# Nanobody design against holo-[acyl-carrier-protein] synthase

The target was holo-[acyl-carrier-protein] synthase from Myxococcia.

Target sequence: MRGIGTDIVDVRRLSRSMRRQASFVEMVFSENERRFCDAQPRPDRHYAARFAAKEAFLKALGMGVFGGVALREIEVVREPGGASLLRLGPTAAAALRQAGGDHPLLSLSHQREMALAFVVVP

Starting nanobody, numbered sequentially along the chain: QVQLQESGGGLVQPGGSLRLSCAASGSVSGILIAGWYRQAPGKQREPVAISFYLGSTMYAEPVKGRFTISRDNAQNKVYLQMNSLKPEDTAVYYCWLRVLSDLPPSWGQGTQVTVSS

Computed backbone of the complex, before any changes:
């Protein structure tokens, strides 16, 4: 196991950032993630969970790999049956290889206005 | 382009404290991830502290409990409070940050910290 990362995100704080920063959503979330989140009754909760997953992934890789990873490339994908997985674009996959890890595992949870992500990099 | 300028380095006795500052200017669209790296003579540059967008942090093991990274997003500044300094903390300290844009991460020019009795 190469690492584990956790992150907790206040939904209201993230929602405020998304409103105040003109390019935040496009820089941080993939088109697929935006389409999924925007289709939900409470989009902000789903955005917060995905943001938590991206930060948890970076933490799981360790301190030496943060430069140049496009956050939208750390993509949360919903499987048939409801599970969420990480799919990695080129810069994120390169960072994973540099850290010596393989196929990340993701678990998401939320309660009230908090979203939590756990990422394990075997 | 983003330009970074570090300040606050200097000579300090073991057990002393210093506060490093990093000012970002230019096309600063918001600080996404910020950090401090250091490089001792003859060694490779190593990470010291990382600050994530919504306030979570990571620290290298040798500095845990002694160093604190913080940020002022309104002024585009990043800080490193260094307490209980030891001779092995002697290094050039570099600020590093990534903004909300397609720009690559930016590095500062470095500030020397020397811990010596």
């Amino acid at each position: 196991m190469r690492g584990i990362g956790t992150d907790i995100v206040d939904v209201r704080r993230l929602s405020r950032s998304m409103r105040r920063q003109a390019s935040f959503v496009e820089m941080v979330f993939s088109e697929n993630e935006r389409r999924f989140c925007d289709a939900q009754p409470r989009p902000d909760r789903h955005y917060a969970a995905r943001f938590a997953a991206k930060e948890a992934f970076l933490k799981a890789l360790g301190m030496g790999v943060f430069g140049g990873v496009a956050l939208r490339e750390i993509e949360v994908v919903r499987e048939p049956g409801g599970a969420s997985l990480l799919r990695l674009g080129p810069t994120a996959a390169a960072a994973l290889r540099q850290a010596g890890g393989d196929h990340p595992l993701l678990s998401l949870s939320h309660q009230r206005e908090m979203a939590l992500a756990f990422v394990v990099v075997p | 382009q983003v330009q970074l300028q570090e300040s606050g380095g200097g000579l300090v006795q073991p057990g002393g404290s210093l506060r490093l500052s990093c000012a970002a200017s230019g096309s600063v669209s918001g600080i996404l991830i910020a950090g401090w790296y250091r490089q001792a003579p003859g060694k490779q540059r190593e990470p010291v502290a990382i600050s994530f967008y919504l306030g979570s942090t990571m620290y290298a093991e040798p500095v845990k409990g002694r160093f604190t990274i913080s940020r002022d997003n309104a002024q585009n500044k990043v800080y490193l409070q260094m307490n209980s300094l030891k001779p092995e903390d002697t290094a050039v300290y570099y600020c590093w940050l990534r903004v909300l844009s397609d720009l690559p991460p930016s590095w500062g020019q470095g500030t020397q910290v020397t811990v010596s009795s």

All structures and binding effects described here were computed, and none was measured.

## Trial 1: I33R, Y53F, M58D

I33R, Y53F and M58D together decreased predicted affinity. In CDR1, Arg33 gained packing on target Leu58 and a hydrogen bond to the Val69 backbone, but binder Arg98 lost its own bond there. In CDR2, Phe53 lacked the tyrosine's bonds to target Ser17 and Glu55. Asp58 kept only target Met63, where the methionine had also covered Lys59, Gly62 and Phe66, so a short, charged side chain probably suited this patch poorly.

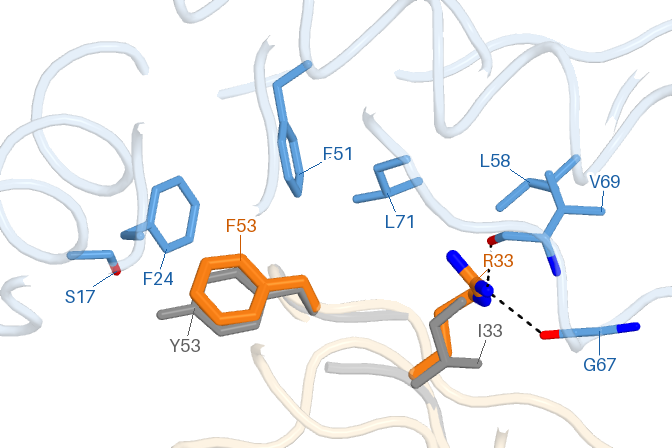
Y53F and I33R (old side chains gray, new orange) with target residues in blue, including Ser17, Phe24, Leu58 and Val69. Only one of the repeated predictions is pictured each time, with dashes for its possible hydrogen bonds; the description keeps to bonds found in a majority of the models.

## Trial 2: G30I

Predicted affinity increased with G30I. The CDR1 glycine had made no steady contact, whereas isoleucine packed on target Gln21 and Phe24, and binder Leu100 also reached target Met27. The branched side chain likely helped by covering exposed hydrophobic surface. This design became the parent.

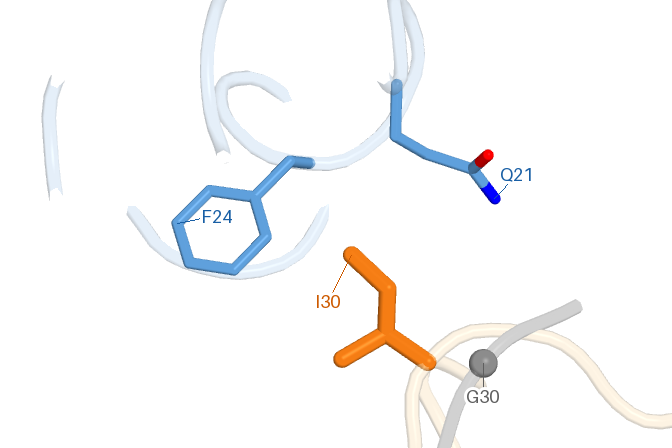
G30I with target Gln21 and Phe24.

## Trial 3: F52Y, R98W

Combining F52Y with R98W caused a large decrease in predicted affinity. Phe52 in CDR2 had lain against target Glu55, Leu58, Lys59 and Phe66, and tyrosine lost the hydrophobic members of that group, Leu58 and Phe66. In CDR3, Trp98 packed on target Val69 and Leu71 but gave up the arginine's hydrogen bonds to the Phe66 and Val69 backbone. Either loss could have been costly.

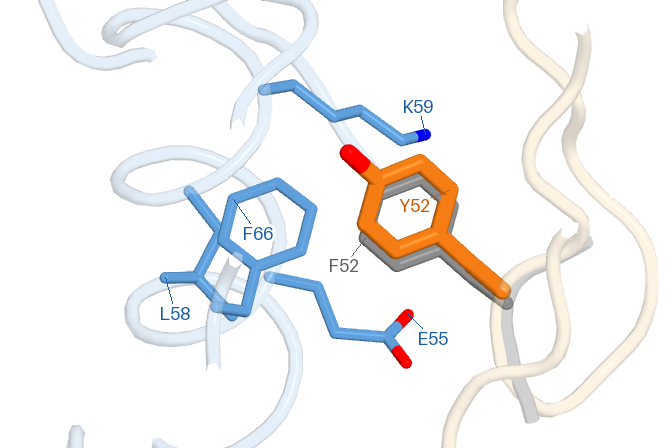
F52Y with target Glu55, Leu58, Lys59 and Phe66.

## Trial 4: I33Q, L54F, P104R

With I33Q, L54F and P104R, predicted affinity increased, giving a new parent. Phe54 in CDR2 packed on the same target residues as leucine (Val9, Arg13, Leu14 and Phe51), although the backbone hydrogen bond to Arg13 disappeared. Gln33 lost the isoleucine's packing on target Phe66, and position 104 made no steady contact before or after. The larger ring may have filled its site better, but the contacts did not clearly explain the gain.

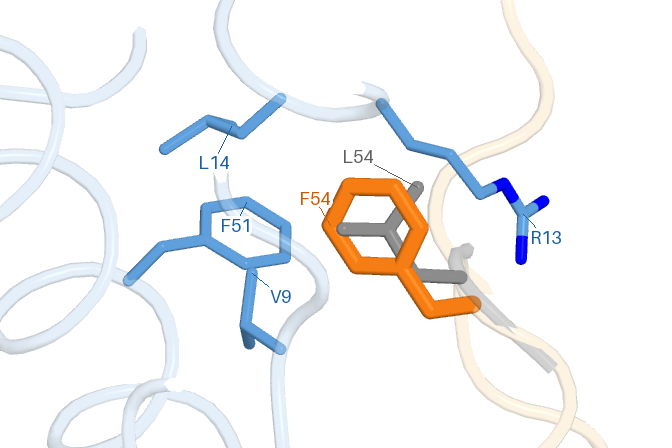
L54F with target Val9, Arg13, Leu14 and Phe51.

## Trial 5: F54L, S56A

Reverting position 54 with F54L while adding S56A sharply decreased predicted affinity. Leucine regained the backbone bond to target Arg13 but no longer packed on Arg13 or Leu14. Nearby in CDR2, Ser56 had hydrogen-bonded to target Asp7 and Lys59, and alanine, lacking a hydroxyl, only grazed them. Poorer packing and unpartnered target charges may both have contributed.

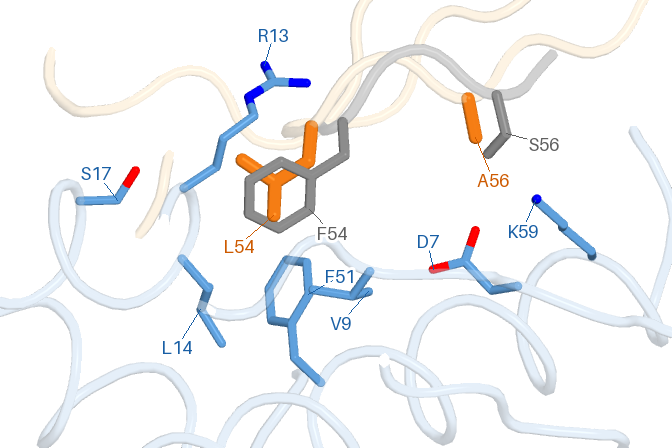
F54L and S56A with target residues including Asp7, Arg13, Leu14 and Lys59.

## Trial 6: Y59V, L100I, S101M

Y59V, L100I and S101M left predicted affinity about the same, and the parent was kept. Binder position 59 only brushed target Met63 with either side chain. In CDR3, Ile100 stayed on target Phe24 but exchanged Gln21 and Met27 for Val28, while Met101 added packing on Ser23. The gains and losses may have balanced.

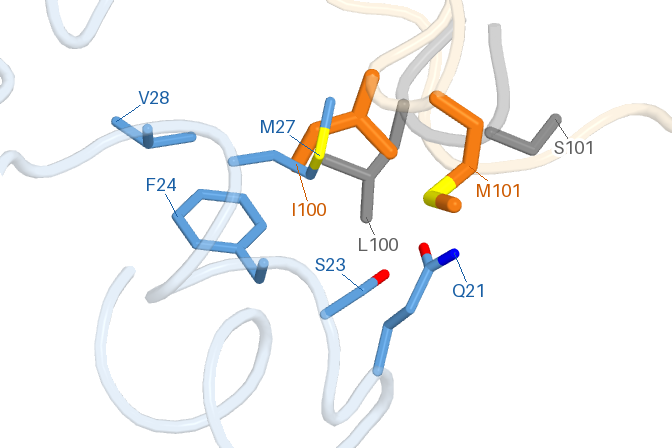
L100I and S101M with target Gln21, Ser23, Phe24, Met27 and Val28.

## Trial 7: L100M

On its own, L100M decreased predicted affinity. Methionine kept the leucine's contacts with target Gln21, Phe24 and Met27 and even added Val28, so lost contacts were not the explanation. Holding a more flexible side chain in place may have cost more than the extra reach was worth.

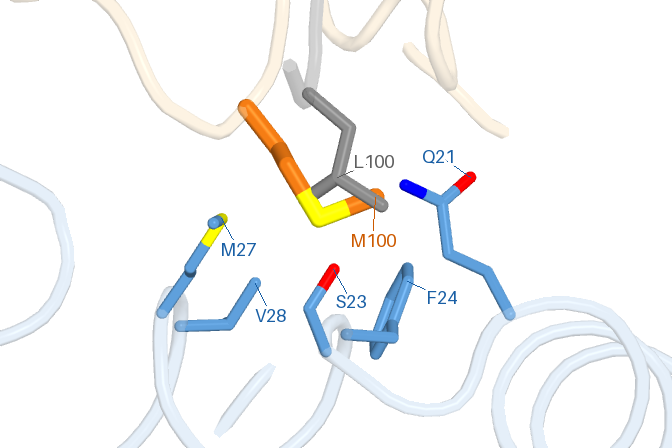
L100M with target residues including Gln21, Phe24, Met27 and Val28.

## Trial 8: I30E, S56M

Predicted affinity decreased steeply when I30E was paired with S56M. Glu30 formed a salt bridge with target Arg20 but abandoned the packing on Gln21 and Phe24. Met56 could not reproduce the serine's hydrogen bonds and hardly touched target Asp7 and Lys59. The new ion pair was apparently too little compensation for the combined losses.

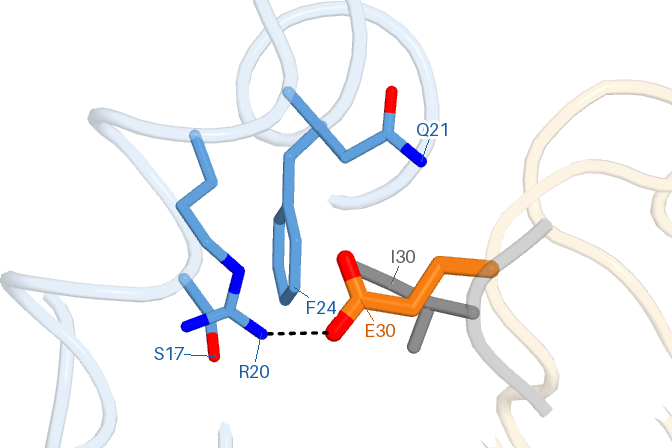
I30E with target Ser17, Arg20, Gln21 and Phe24.

## Trial 9: S29K, Y53F, L100E

The combination of S29K, Y53F and L100E decreased predicted affinity. Lys29 in CDR1 packed on target Gln21, which serine had only skimmed. Phe53 retained target Phe51 and the backbone bond to Glu55 but lost Ser17 and Phe24. Glu100 lost target Met27 and placed a charge against Phe24, plausibly a poor match for that aromatic surface.

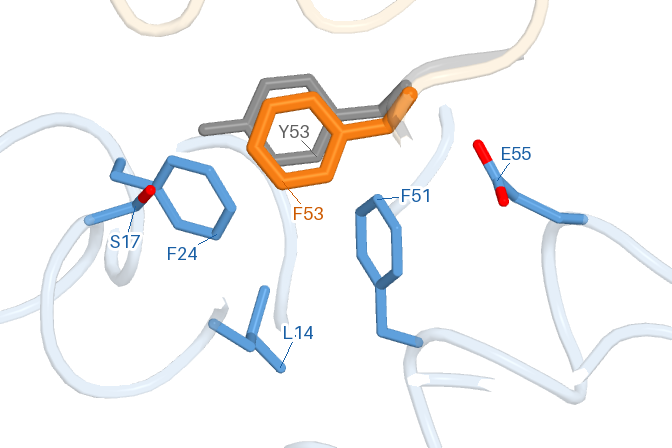
Y53F with target Leu14, Ser17, Phe24, Phe51 and Glu55.

## Trial 10: L32D, F54Y, L100H

A large decrease in predicted affinity followed L32D, F54Y and L100H. Leu32 in CDR1 had packed on target Leu71, whereas aspartate made only glancing contact with it and with the like-charged Glu55. Tyr54 kept the phenylalanine's partners but brought a hydroxyl into a mostly hydrophobic site. His100 held target Met27 and lost Gln21 and Phe24. Each mutation added polarity to a packing position, a likely shared cause.

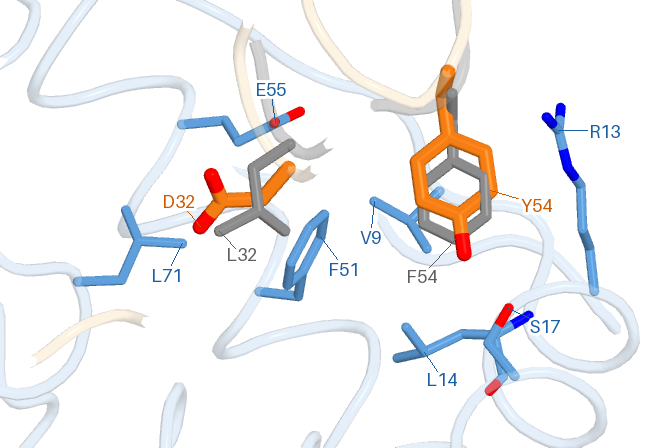
F54Y and L32D with target residues including Val9, Leu14, Phe51, Glu55 and Leu71.

## Trial 11: Y53L, L103T

Y53L and L103T increased predicted affinity, and both were carried into the next parent. Leu53 gave up target Ser17 but kept packing on Phe24 and Phe51 and the backbone bond to Glu55. The tyrosine's hydrogen bond to Ser17 was therefore dispensable in this setting. In CDR3, Thr103 packed on target Ala70, where leucine had made no steady contact, and binder Phe54 recovered its backbone bond to target Arg13. The compact leucine may have let CDR2 settle better, though neither mutation was tested alone.

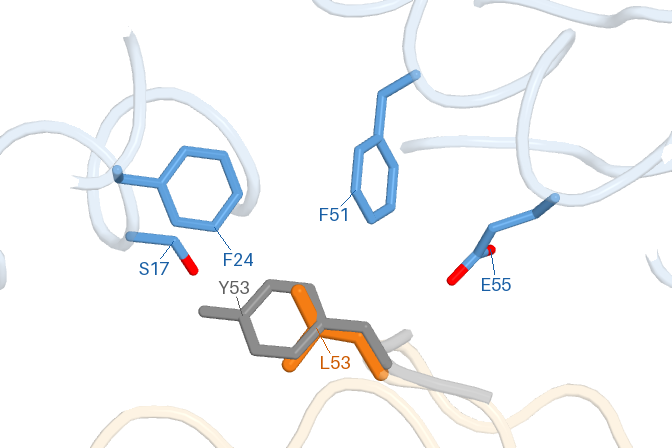
Y53L with target Ser17, Phe24, Phe51 and Glu55.

## Trial 12: L100H, S101I

Predicted affinity was essentially unchanged by L100H with S101I, so neither was retained. This time His100 kept target Gln21, Phe24 and Met27 and added packing and a hydrogen bond at Ser23. Ile101, like the serine, barely reached the target, and binder Leu53 lost its backbone bond to target Glu55. Histidine could thus be accommodated here, suggesting that it was not by itself behind the drop in trial 10.

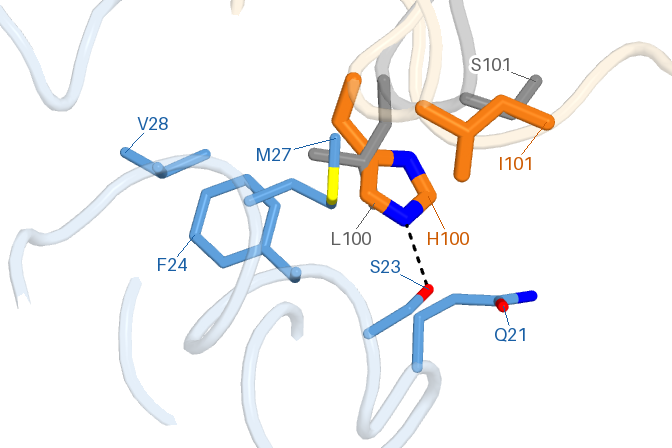
L100H and S101I with target Gln21, Ser23, Phe24, Met27 and Val28.

## Trial 13: S101R

S101R made no appreciable difference to predicted affinity, and the parent stayed. Serine had only brushed target Met27, while arginine hydrogen-bonded to target Ser23. A bond at the edge of the interface competes with water, which may be why it added so little.

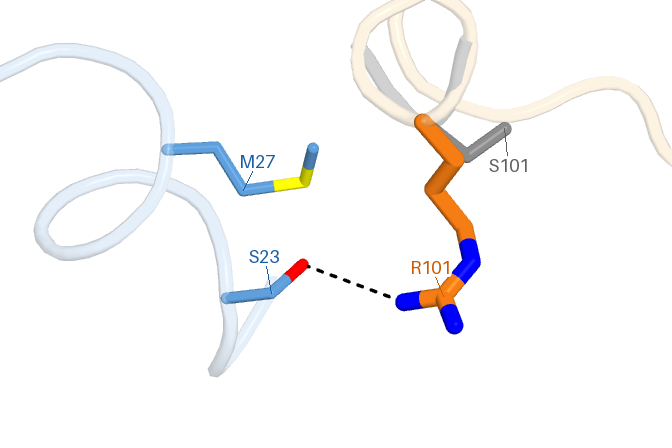
S101R with target Ser23 and Met27.

## Trial 14: I30N, R98Q

Together, I30N and R98Q greatly decreased predicted affinity. Asn30 replaced the isoleucine's packing on target Ser17, Gln21 and Phe24 with a hydrogen bond to Gln21, and binder Leu100 also lost contact with Gln21. Gln98 preserved the bond to the target Val69 backbone, though without arginine's charge. Lost packing at position 30 would fit trial 2, but a cost at position 98 could not be excluded.

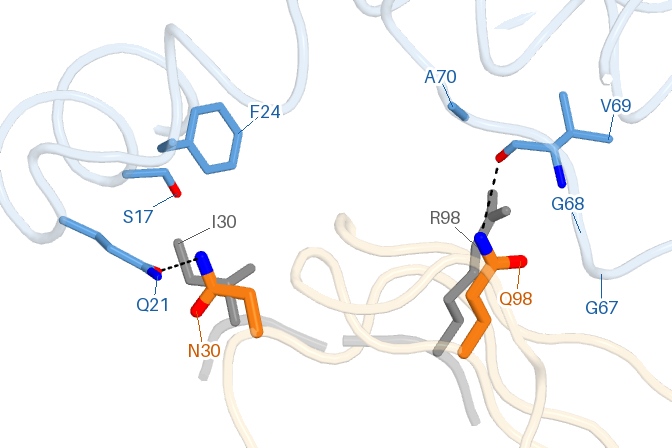
R98Q and I30N with target residues including Ser17, Gln21, Phe24 and Val69.

## Trial 15: F54K, M58R

Predicted affinity decreased drastically with F54K and M58R. The complex could not be modelled reliably, so the new contacts were unknown. In the parent, Phe54 had packed on target Val9, Arg13, Leu14 and Phe51, and Met58 on target Lys59 and Met63. Both mutations replaced a hydrophobic side chain with a positive one beside a positive target residue, which could have been disruptive.

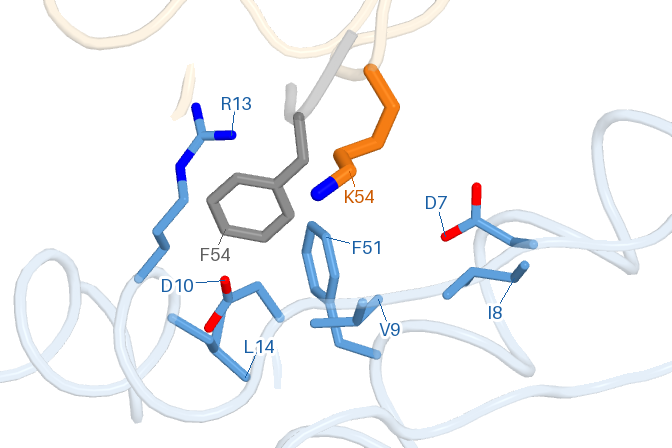
F54K with target residues including Val9, Arg13, Leu14 and Phe51.

## Trial 16: F52Y, F54W

F52Y and F54W produced a large decrease in predicted affinity. Trp54 kept all the phenylalanine's contacts, but Tyr52 again lost target Leu58 and Phe66, and binder Ile50 lost Phe66 too. New packing on target Val65 by binder Tyr37, Trp96 and Pro105 did not make up the difference. The repeat of trial 3's pattern cast suspicion on the hydroxyl at position 52, although tryptophan's bulk may also have mattered.

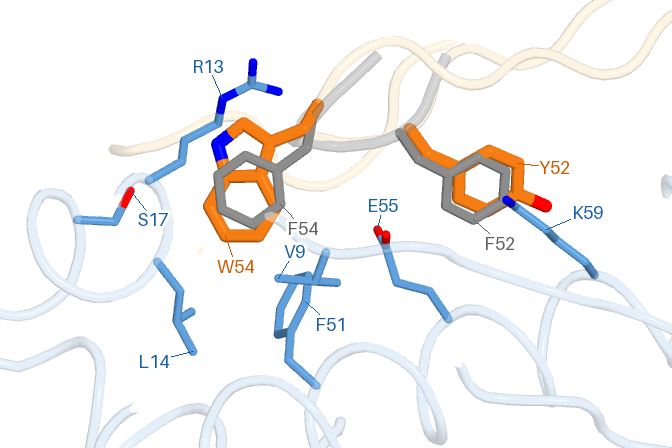
F54W and F52Y with target residues including Val9, Leu14, Phe51, Glu55 and Lys59.

## What the predictions favored

The best design came from trial 11 and carried G30I, I33Q, Y53L, L54F, L103T and P104R. Its predicted affinity was far higher than that of the starting nanobody, and its interface was modelled with confidence.

Final sequence: QVQLQESGGGLVQPGGSLRLSCAASGSVSIILQAGWYRQAPGKQREPVAISFLFGSTMYAEPVKGRFTISRDNAQNKVYLQMNSLKPEDTAVYYCWLRVLSDTRPSWGQGTQVTVSS

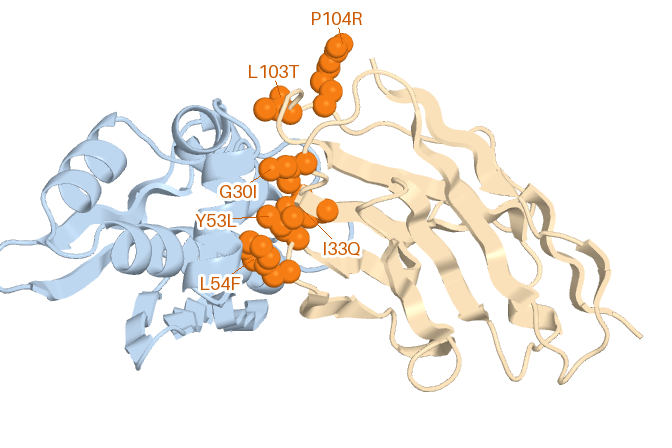
The final complex, with the target pale blue, the binder pale orange and side chains that differ from the start as orange spheres.

The predictions favored a hydrophobic CDR2 core: Phe52 against target Leu58 and Phe66, Leu53 against Phe24 and Phe51, and Phe54 against Val9, Arg13, Leu14 and Phe51. Binder Pro47, Ile50 and Met58 covered target Met63, and binder Leu32 covered Leu71. Branched hydrophobic side chains at binder positions 30 and 100 suited the surface around target Phe24, with G30I the only gain traced to a single mutation.

The favored polar anchors were a small hydroxyl at binder position 56, bonding to target Asp7 and Lys59, and arginine at 98, bonding to the target Val69 backbone. Position 101 tolerated varied side chains without a predicted benefit.

The predictions argued against methionine at position 100 and, on evidence from combined mutations, against tyrosine at 52, polar or charged residues at 30, 32, 54 and 58, and replacing Ser56 or Arg98. Above all, they disfavored trading hydrophobic packing for a hydrogen bond or salt bridge at the rim.